# A nanobody against the helical face of a sigma-70 factor

A single tryptophan, the only one in the target sequence, lay in the site this nanobody covered, among helices bearing both charged and hydrophobic side chains. The target was a DNA-directed RNA polymerase sigma-70 factor from Bacteroidota, possibly just one domain of it. All structures here were modelled, so every effect on binding is a prediction and not a measurement.

Target sequence: MLNNNDIIAGCIKKDRQAQKSLYQKYAAKMFGFCLRYSNSRADAQDLLQDGFIKVFDSIATLNNTSQLEGWMTRIFINLAMSRFRKSVHGPVMVEVVDILDDTSGETTTVDEPMEVNEVLACLMELPEKYRIVINMYAIDKLTHQEISEVLGTSVSNSKSLLFRARVMLKDLVEKQRNKDTGKQ

Starting nanobody: QVQLVESGGGSVQAGGSLRLSCAASGSTSSINYVGWFRQAPGKEREGVAALDTGDGYTYYADSVKGRFTVSLDNAKNTVYLQMNSLKPEDTALYYCAALLTGSLSLLRPSDYQYWGQGTQVTVSA

Backbone model:
């Protein structure tokens, strides 16, 4: 199996076999990404195709081959957000009313780590804007500054959206756990 | 591979308006964002505004939001910065820059790969 350096060098030269190898190596992971940011499987498949087209068109700009996966993820995030912005009528991110934002509720972490599969299943039940913010921050590791810029909102509102998204997700996870145990 | 040329700088009184242009040439299809940046004497270069060349999305620094507008003319491969209600603190050397891919920090200068030469904007009290 070719290493990443050989595959990237071939992709820069537009070699179709190298492009196929890159796709085969990362398509399943990037499709999982696309599903998390899409409202349907069909939209996720379209995003996957457009994302790899952009990757192949842009791969000559990759400065450090060890950063390939993070670099691809940022391309896919940009495309997902462009699609999200086009699909919204009216303001993309309505300001969320807070009581206080200076508390940084983000410093109060949940003691109990949640199971990844449990979280992912419940994540798809969230309203889209909250699902997007959790994906960007908790899974894809974007900063609040980056999130605010791509969504056209404030850093303060990004933090508020994340806080509410976490509360909603925790409630969904607890509801699912109570359902599984027969409690209420 | 990408060349950017700014124009439209000059001197105005406070409250006035200017329109800057950024003409792009070369491999322009690979550009994801065009950003406007400025550097006042003794200060670090700072991001002012960014435009997604694909969907027209715009983002503005808080200090200029509501006063500045970025737009794109695809036929001319030119991005404009309309600056209204100018203040003396807007005095700076203004640059346009291109971000090709791989960053989500739209107003961070270090993430932009191609830069214009800069055009001076001076706003007198």

Numbering runs sequentially along each chain, without an antibody scheme. In the starting model, the nanobody's CDR2 reached target S82 and R85 on one side and the stretch from E149 to G152 on the other. CDR3 ran from the tryptophan, target W71, across R74 and I77 to E149. Each round was built on the running best and compared with it.

## CDR2 and target R85

The first round made Y57->N in CDR2, a variant predicted to be strongly affinity-lowering. The tyrosine had rested against target R85, V150 and G152 and hydrogen-bonded to the backbone of E149 and G152. With asparagine, the nanobody could not be placed reliably. Asparagine can form hydrogen bonds, but it probably lacked the reach and the broad ring needed to span these two parts of the target.

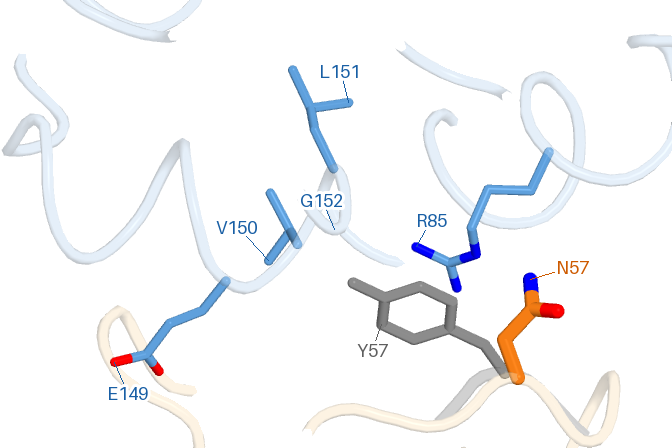
Y57->N laid onto the earlier design's pose near target R85, E149, V150 and G152, with the old side chain in gray, the new one in orange and target residues in blue. In every panel, a dashed line is a polar contact in that particular model; the text goes by what most predictions agree on, which may be fewer bonds.

Against the running best, D52->N, also in CDR2, likely won on binding. The aspartate had formed a salt bridge with target R85, whereas the asparagine only grazed it. The lost contact does not explain a gain. Binder D55 also paired with that arginine, however, so a second carboxylate may have cost more in desolvation and repulsion than it returned. N52 was carried forward.

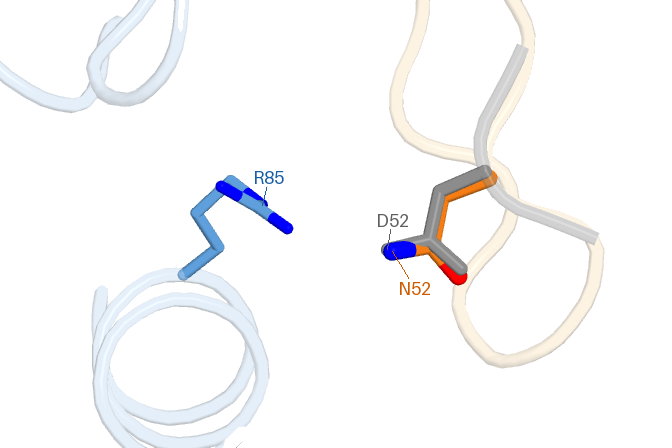
D52->N beside target R85.

Given D55->E and Y57->F together, the nanobody was expected to bind far worse, and no dependable pose emerged. Binder D55 had hydrogen-bonded to target S82 and paired with R85; glutamate kept the charge but moved it out by one carbon. Phenylalanine kept the ring of Y57 but lacked the hydroxyl that could bond to the target backbone. Either conservative change, or both, could have been responsible.

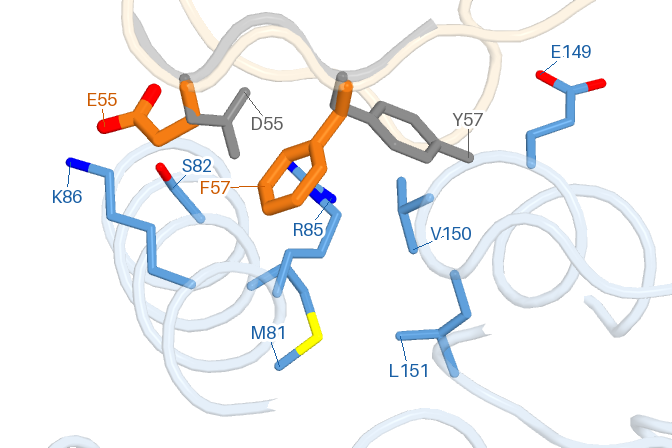
D55->E and Y57->F laid onto the earlier design's pose, with target S82, R85, E149 and V150.

## Around target N78

The CDR1 variant Y33->M was predicted to be affinity-lowering. The tyrosine had only brushed target N78 and R85, and methionine made no lasting contact at all. Some way off, binder L104 lost its packing against target E146. A residue with so little direct contact may have mattered through its effect on the neighbouring loops.

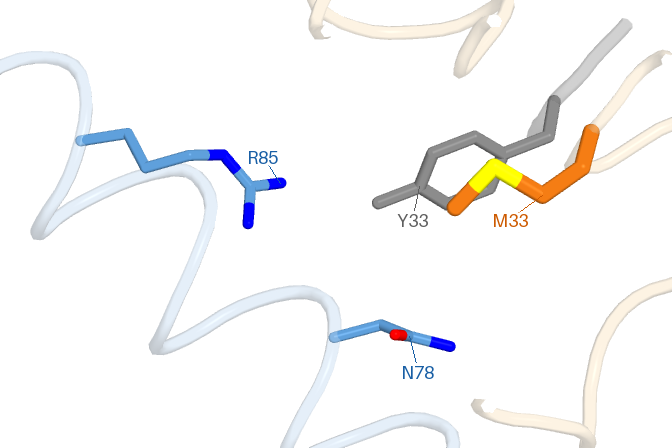
Y33->M near target N78 and R85.

S103->N in CDR3 likely beat the running best on binding. The serine had lightly touched target N78, and the asparagine held no steady contact, so the changes of interest lay elsewhere. Binder N32 gained a hydrogen bond to target N78, and the backbone of binder T101 gained one to W71. Packing was lost between binder Y57 and target G152, and between binder L104 and target E146. I would infer a small reseating of the loops. N103 joined N52 in the running best.

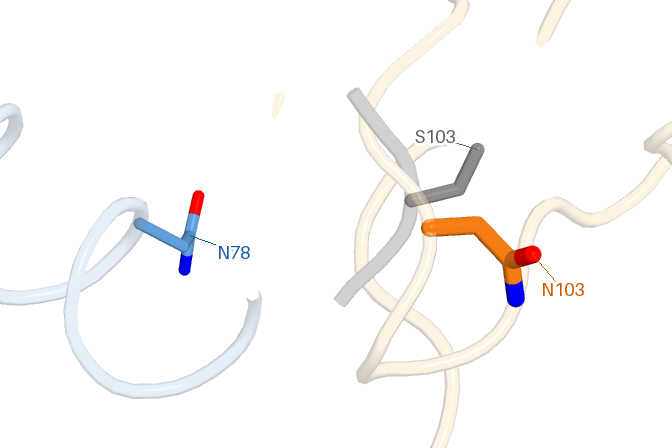
S103->N beside target N78.

With Y33->W, the nanobody was expected to bind much more weakly. The larger ring still skimmed target N78 but no longer touched R85, and a hydrogen bond that binder S105 made to target E146 in the running best disappeared. The added bulk bought no new interface, though these modest changes hardly account for so large a drop.

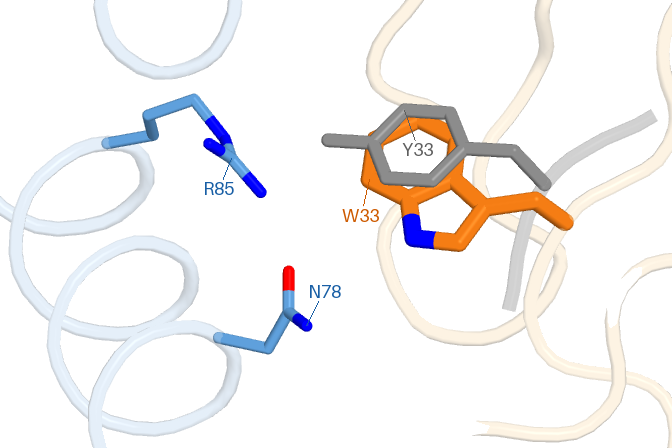
Y33->W near target N78 and R85.

The double variant N32->P with L104->G, in CDR1 and CDR3, was computed to be strongly affinity-lowering. Proline gave up the hydrogen bond to target N78. The leucine had packed against target I77, L142, V150 and R74, a largely hydrophobic patch, while glycine made only glancing contact with R74, E146 and E149.

The surroundings shifted too. Binder Y57 left target V150, binder T101 traded its backbone bond to W71 for packing, and binder S105 switched from E146 to E149. Uncovering the hydrophobic patch was a plausible cause, but proline also constrains the backbone, and the two effects were not separated.

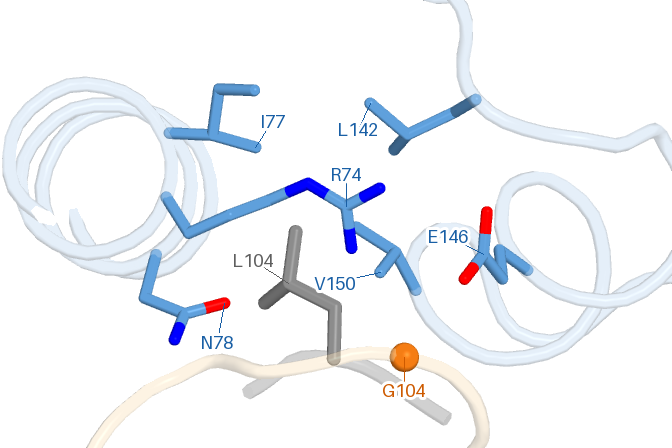
L104->G with target R74, I77, L142, E146 and V150.

Y33->A combined with N52->D likely lost to the running best by a wide margin. Both original side chains had been in slight contact with target N78 and R85, and the variant had no trustworthy pose. Restoring the aspartate undid an earlier gain, but the starting design had docked with it, so that reversal alone seemed an incomplete explanation. Removing the tyrosine ring at the same time may have compounded it.

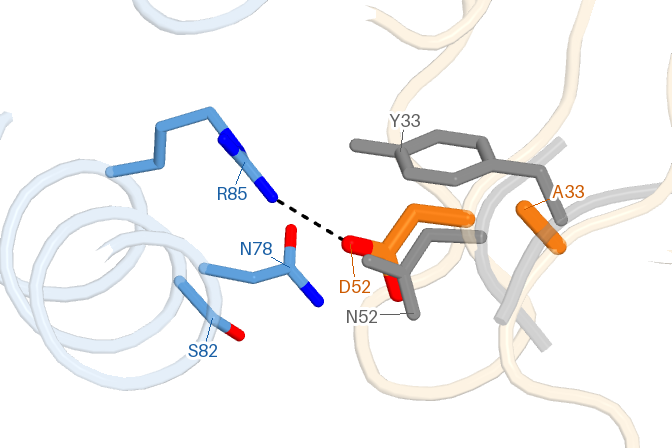
Y33->A and N52->D near target N78, S82 and R85.

## The polar contacts across the three loops

With T101->D and S105->F in CDR3, the nanobody was predicted to bind worse. The aspartate kept the threonine's packing on target K54, S58 and I75 and its backbone bond to W71, and added a salt bridge to K54 and a hydrogen bond to S58. Phenylalanine replaced the serine's hydrogen bond to target E146 with packing on Q145 and E146. Binder L104 regained contact with E146, while binder N32 lost its bond to N78.

The aspartate looked well matched to its neighbours, whereas a nonpolar ring is a poor partner for a carboxylate. That made me suspect the phenylalanine, although the pair could not establish it.

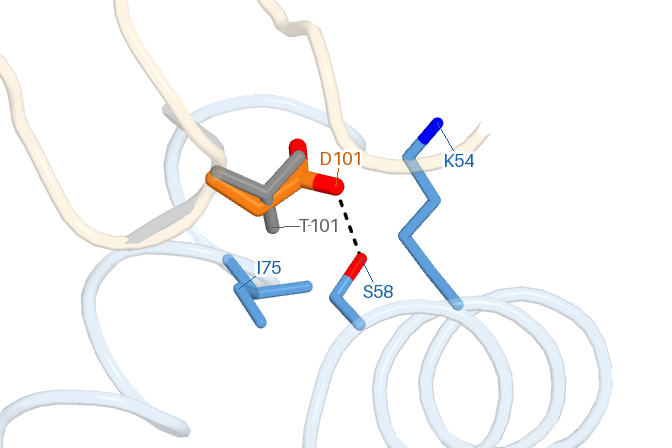
T101->D with target K54, S58 and I75.

The CDR1 variant N32->A came out as affinity-preserving in the prediction. The hydrogen bond to target N78 dwindled to a faint touch at no evident cost, perhaps because water could serve the target's amide about as well. This suggested that the bond had not been the main benefit of S103->N. The running best kept N32.

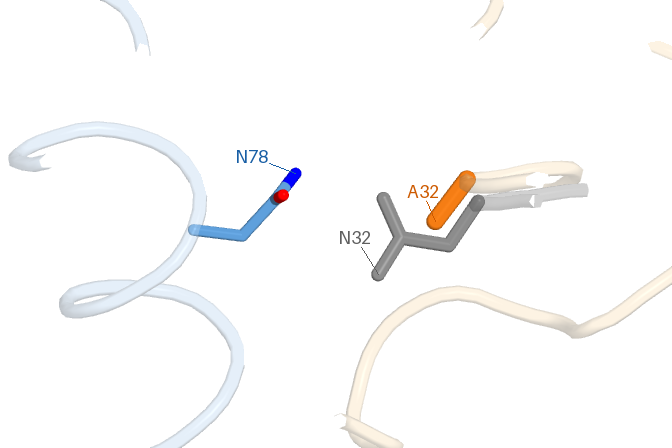
N32->A beside target N78.

Against the running best, D55->Q with Y59->K in CDR2 likely lost heavily on binding, and the complex could not be modelled with confidence. Glutamine removed the charge with which binder D55 had paired with target R85, and lengthened the side chain that had bonded to S82. Lysine replaced a ring that had lain against target E149 and G152. It might in principle have paired with the glutamate, but any such benefit did not rescue the combination.

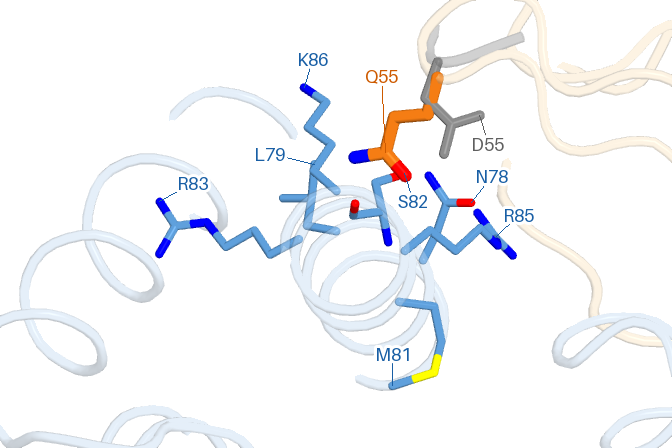
D55->Q laid onto the earlier design's pose, with target N78, S82, R85 and K86.

Given L106->Q in CDR3, the nanobody was expected to bind far worse, again with no reliable pose. The leucine had packed on target E149 while its backbone hydrogen-bonded to the same residue. Glutamine has the same backbone groups, so the side chain evidently mattered. The leucine's nonpolar bulk may have covered the glutamate's aliphatic stem and held the loop in position for that bond.

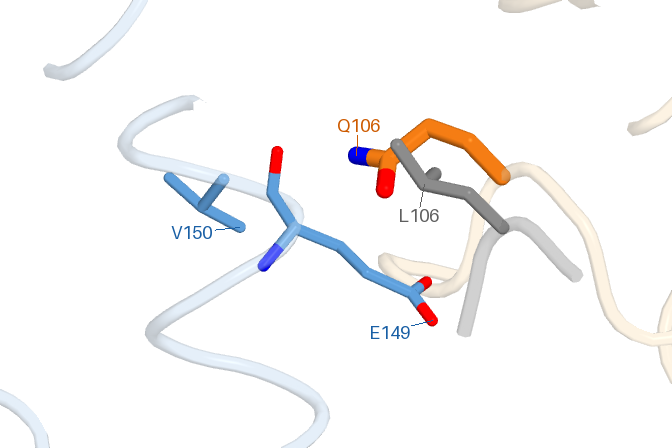
L106->Q beside target E149 and V150.

Back in CDR1, Y33->N was predicted to be affinity-lowering. The tyrosine's light contacts with target N78 and R85 vanished, and the asparagine found no stable partner. As with tryptophan at this position, binder S105 lost its hydrogen bond to target E146.

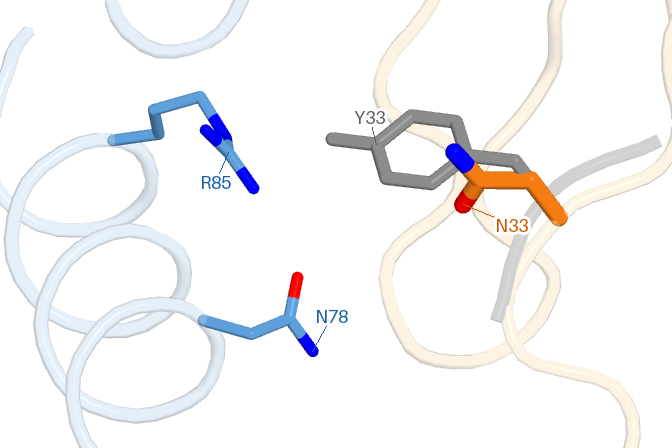
Y33->N near target N78 and R85.

Y33->S likely tied with the running best on binding and was not carried forward. Serine also made no lasting target contact, the bond from binder S105 to target E146 was lost again, and binder Y57 came off target V150. Neither the missing ring nor that missing bond could therefore explain the other results at position 33 by itself. Size and polarity gave no consistent trend, and the contacts left the pattern unexplained.

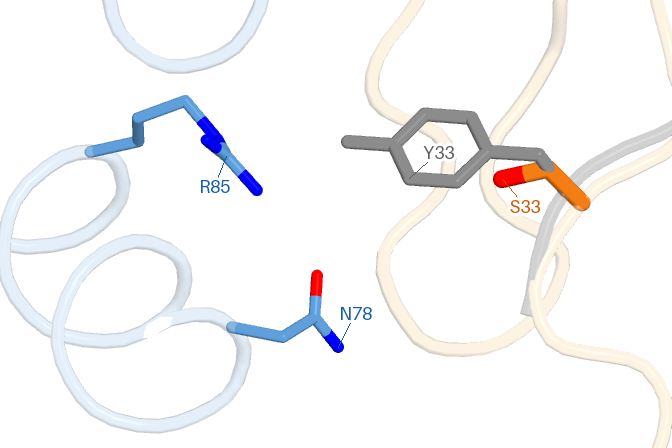
Y33->S near target N78 and R85.

## CDR3 along target R74 and I75

Given T101->D together with L104->I, the nanobody was predicted to bind better. The aspartate again added a salt bridge to target K54 and a hydrogen bond to S58 while preserving the threonine's contacts. Isoleucine kept the leucine's packing on target R74, I77 and L142 and exchanged V150 for E146. The backbones of binder G102 and N103 gained hydrogen bonds to target R74 and N78, respectively. Binder Y57 regained target G152 as Y59 left it, and binder N32 lost its bond to N78.

The CDR3 loop appeared to sit more closely along the helix. Neither mutation was tried alone, and the aspartate had made the same contacts in a losing pair, so the credit belonged to the combination. Both were carried forward.

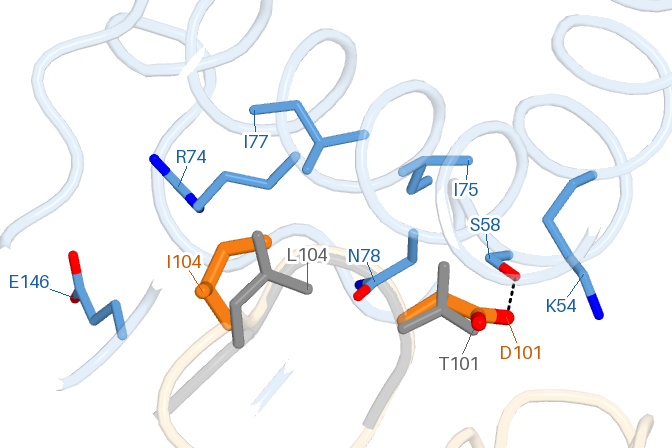
T101->D and L104->I with target K54, S58, R74, I75, I77 and E146.

The adjacent variant G102->A was computed to be strongly affinity-lowering. Alanine kept the backbone bond to target R74 and added packing on R74 and I75. Binder N32 gained a hydrogen bond to target K54, and binder D101 gained one to W71. However, D101 lost its packing on K54 and its bond to S58, and binder Y57 slipped off target G152. The methyl group probably wedged the loop out of position, or disfavoured a backbone conformation that glycine adopts easily. G102 stayed.

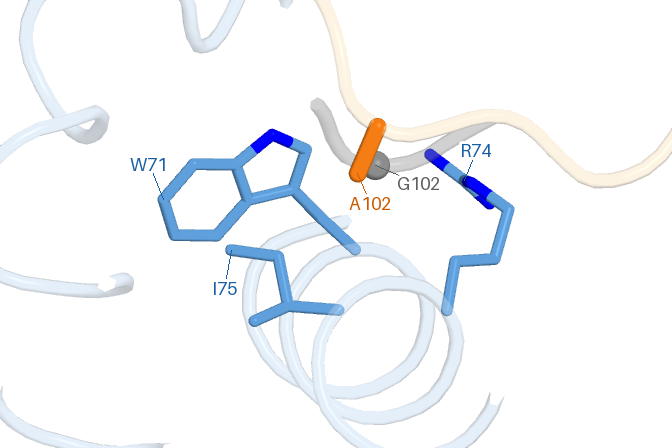
G102->A with target W71, R74 and I75.

## The whole interface

The best design overall carried D52->N, T101->D, S103->N and L104->I. It was predicted to bind far better than the starting nanobody, and its interface was modelled with confidence.

Final nanobody: QVQLVESGGGSVQAGGSLRLSCAASGSTSSINYVGWFRQAPGKEREGVAALNTGDGYTYYADSVKGRFTVSLDNAKNTVYLQMNSLKPEDTALYYCAALLDGNISLLRPSDYQYWGQGTQVTVSA

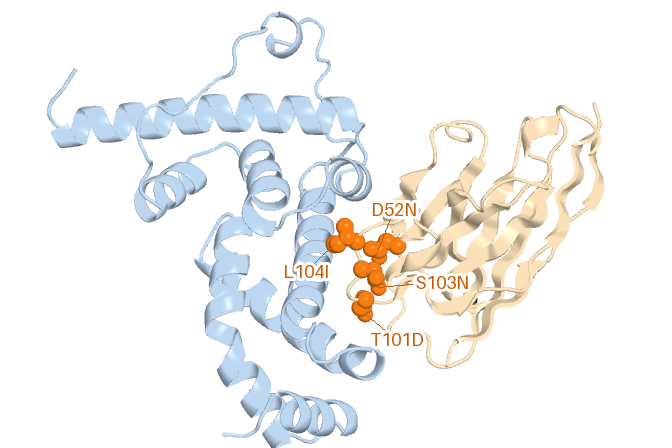
The whole final complex, with the target in pale blue, the nanobody in pale orange and the side chains that differ from the start as orange spheres.

In CDR2, the predictions favored tyrosine at binder position 57, bridging target R85 and the backbone of E149 and G152, with a neutral asparagine at 52. The best design also kept D55 against target S82 and R85, and Y59 against E149, although those two were only ever changed in pairs.

In CDR3, they favored glycine at 102, asparagine at 103 and leucine at 106, with the backbone bonding to target R74, N78 and E149. They also favored, as a pair, an aspartate at 101 facing target K54 and S58 and a branched hydrophobic residue at 104 over target I77 and L142. Binder S105 and R108 supplied polar partners for target E146 in the final model.

The predictions argued against a second acid beside target R85, a short side chain at binder position 57, a polar replacement at 106 and even a methyl group at 102. In CDR1, position 32 tolerated alanine, but position 33 was best left as tyrosine, with only serine matching it among the replacements tried.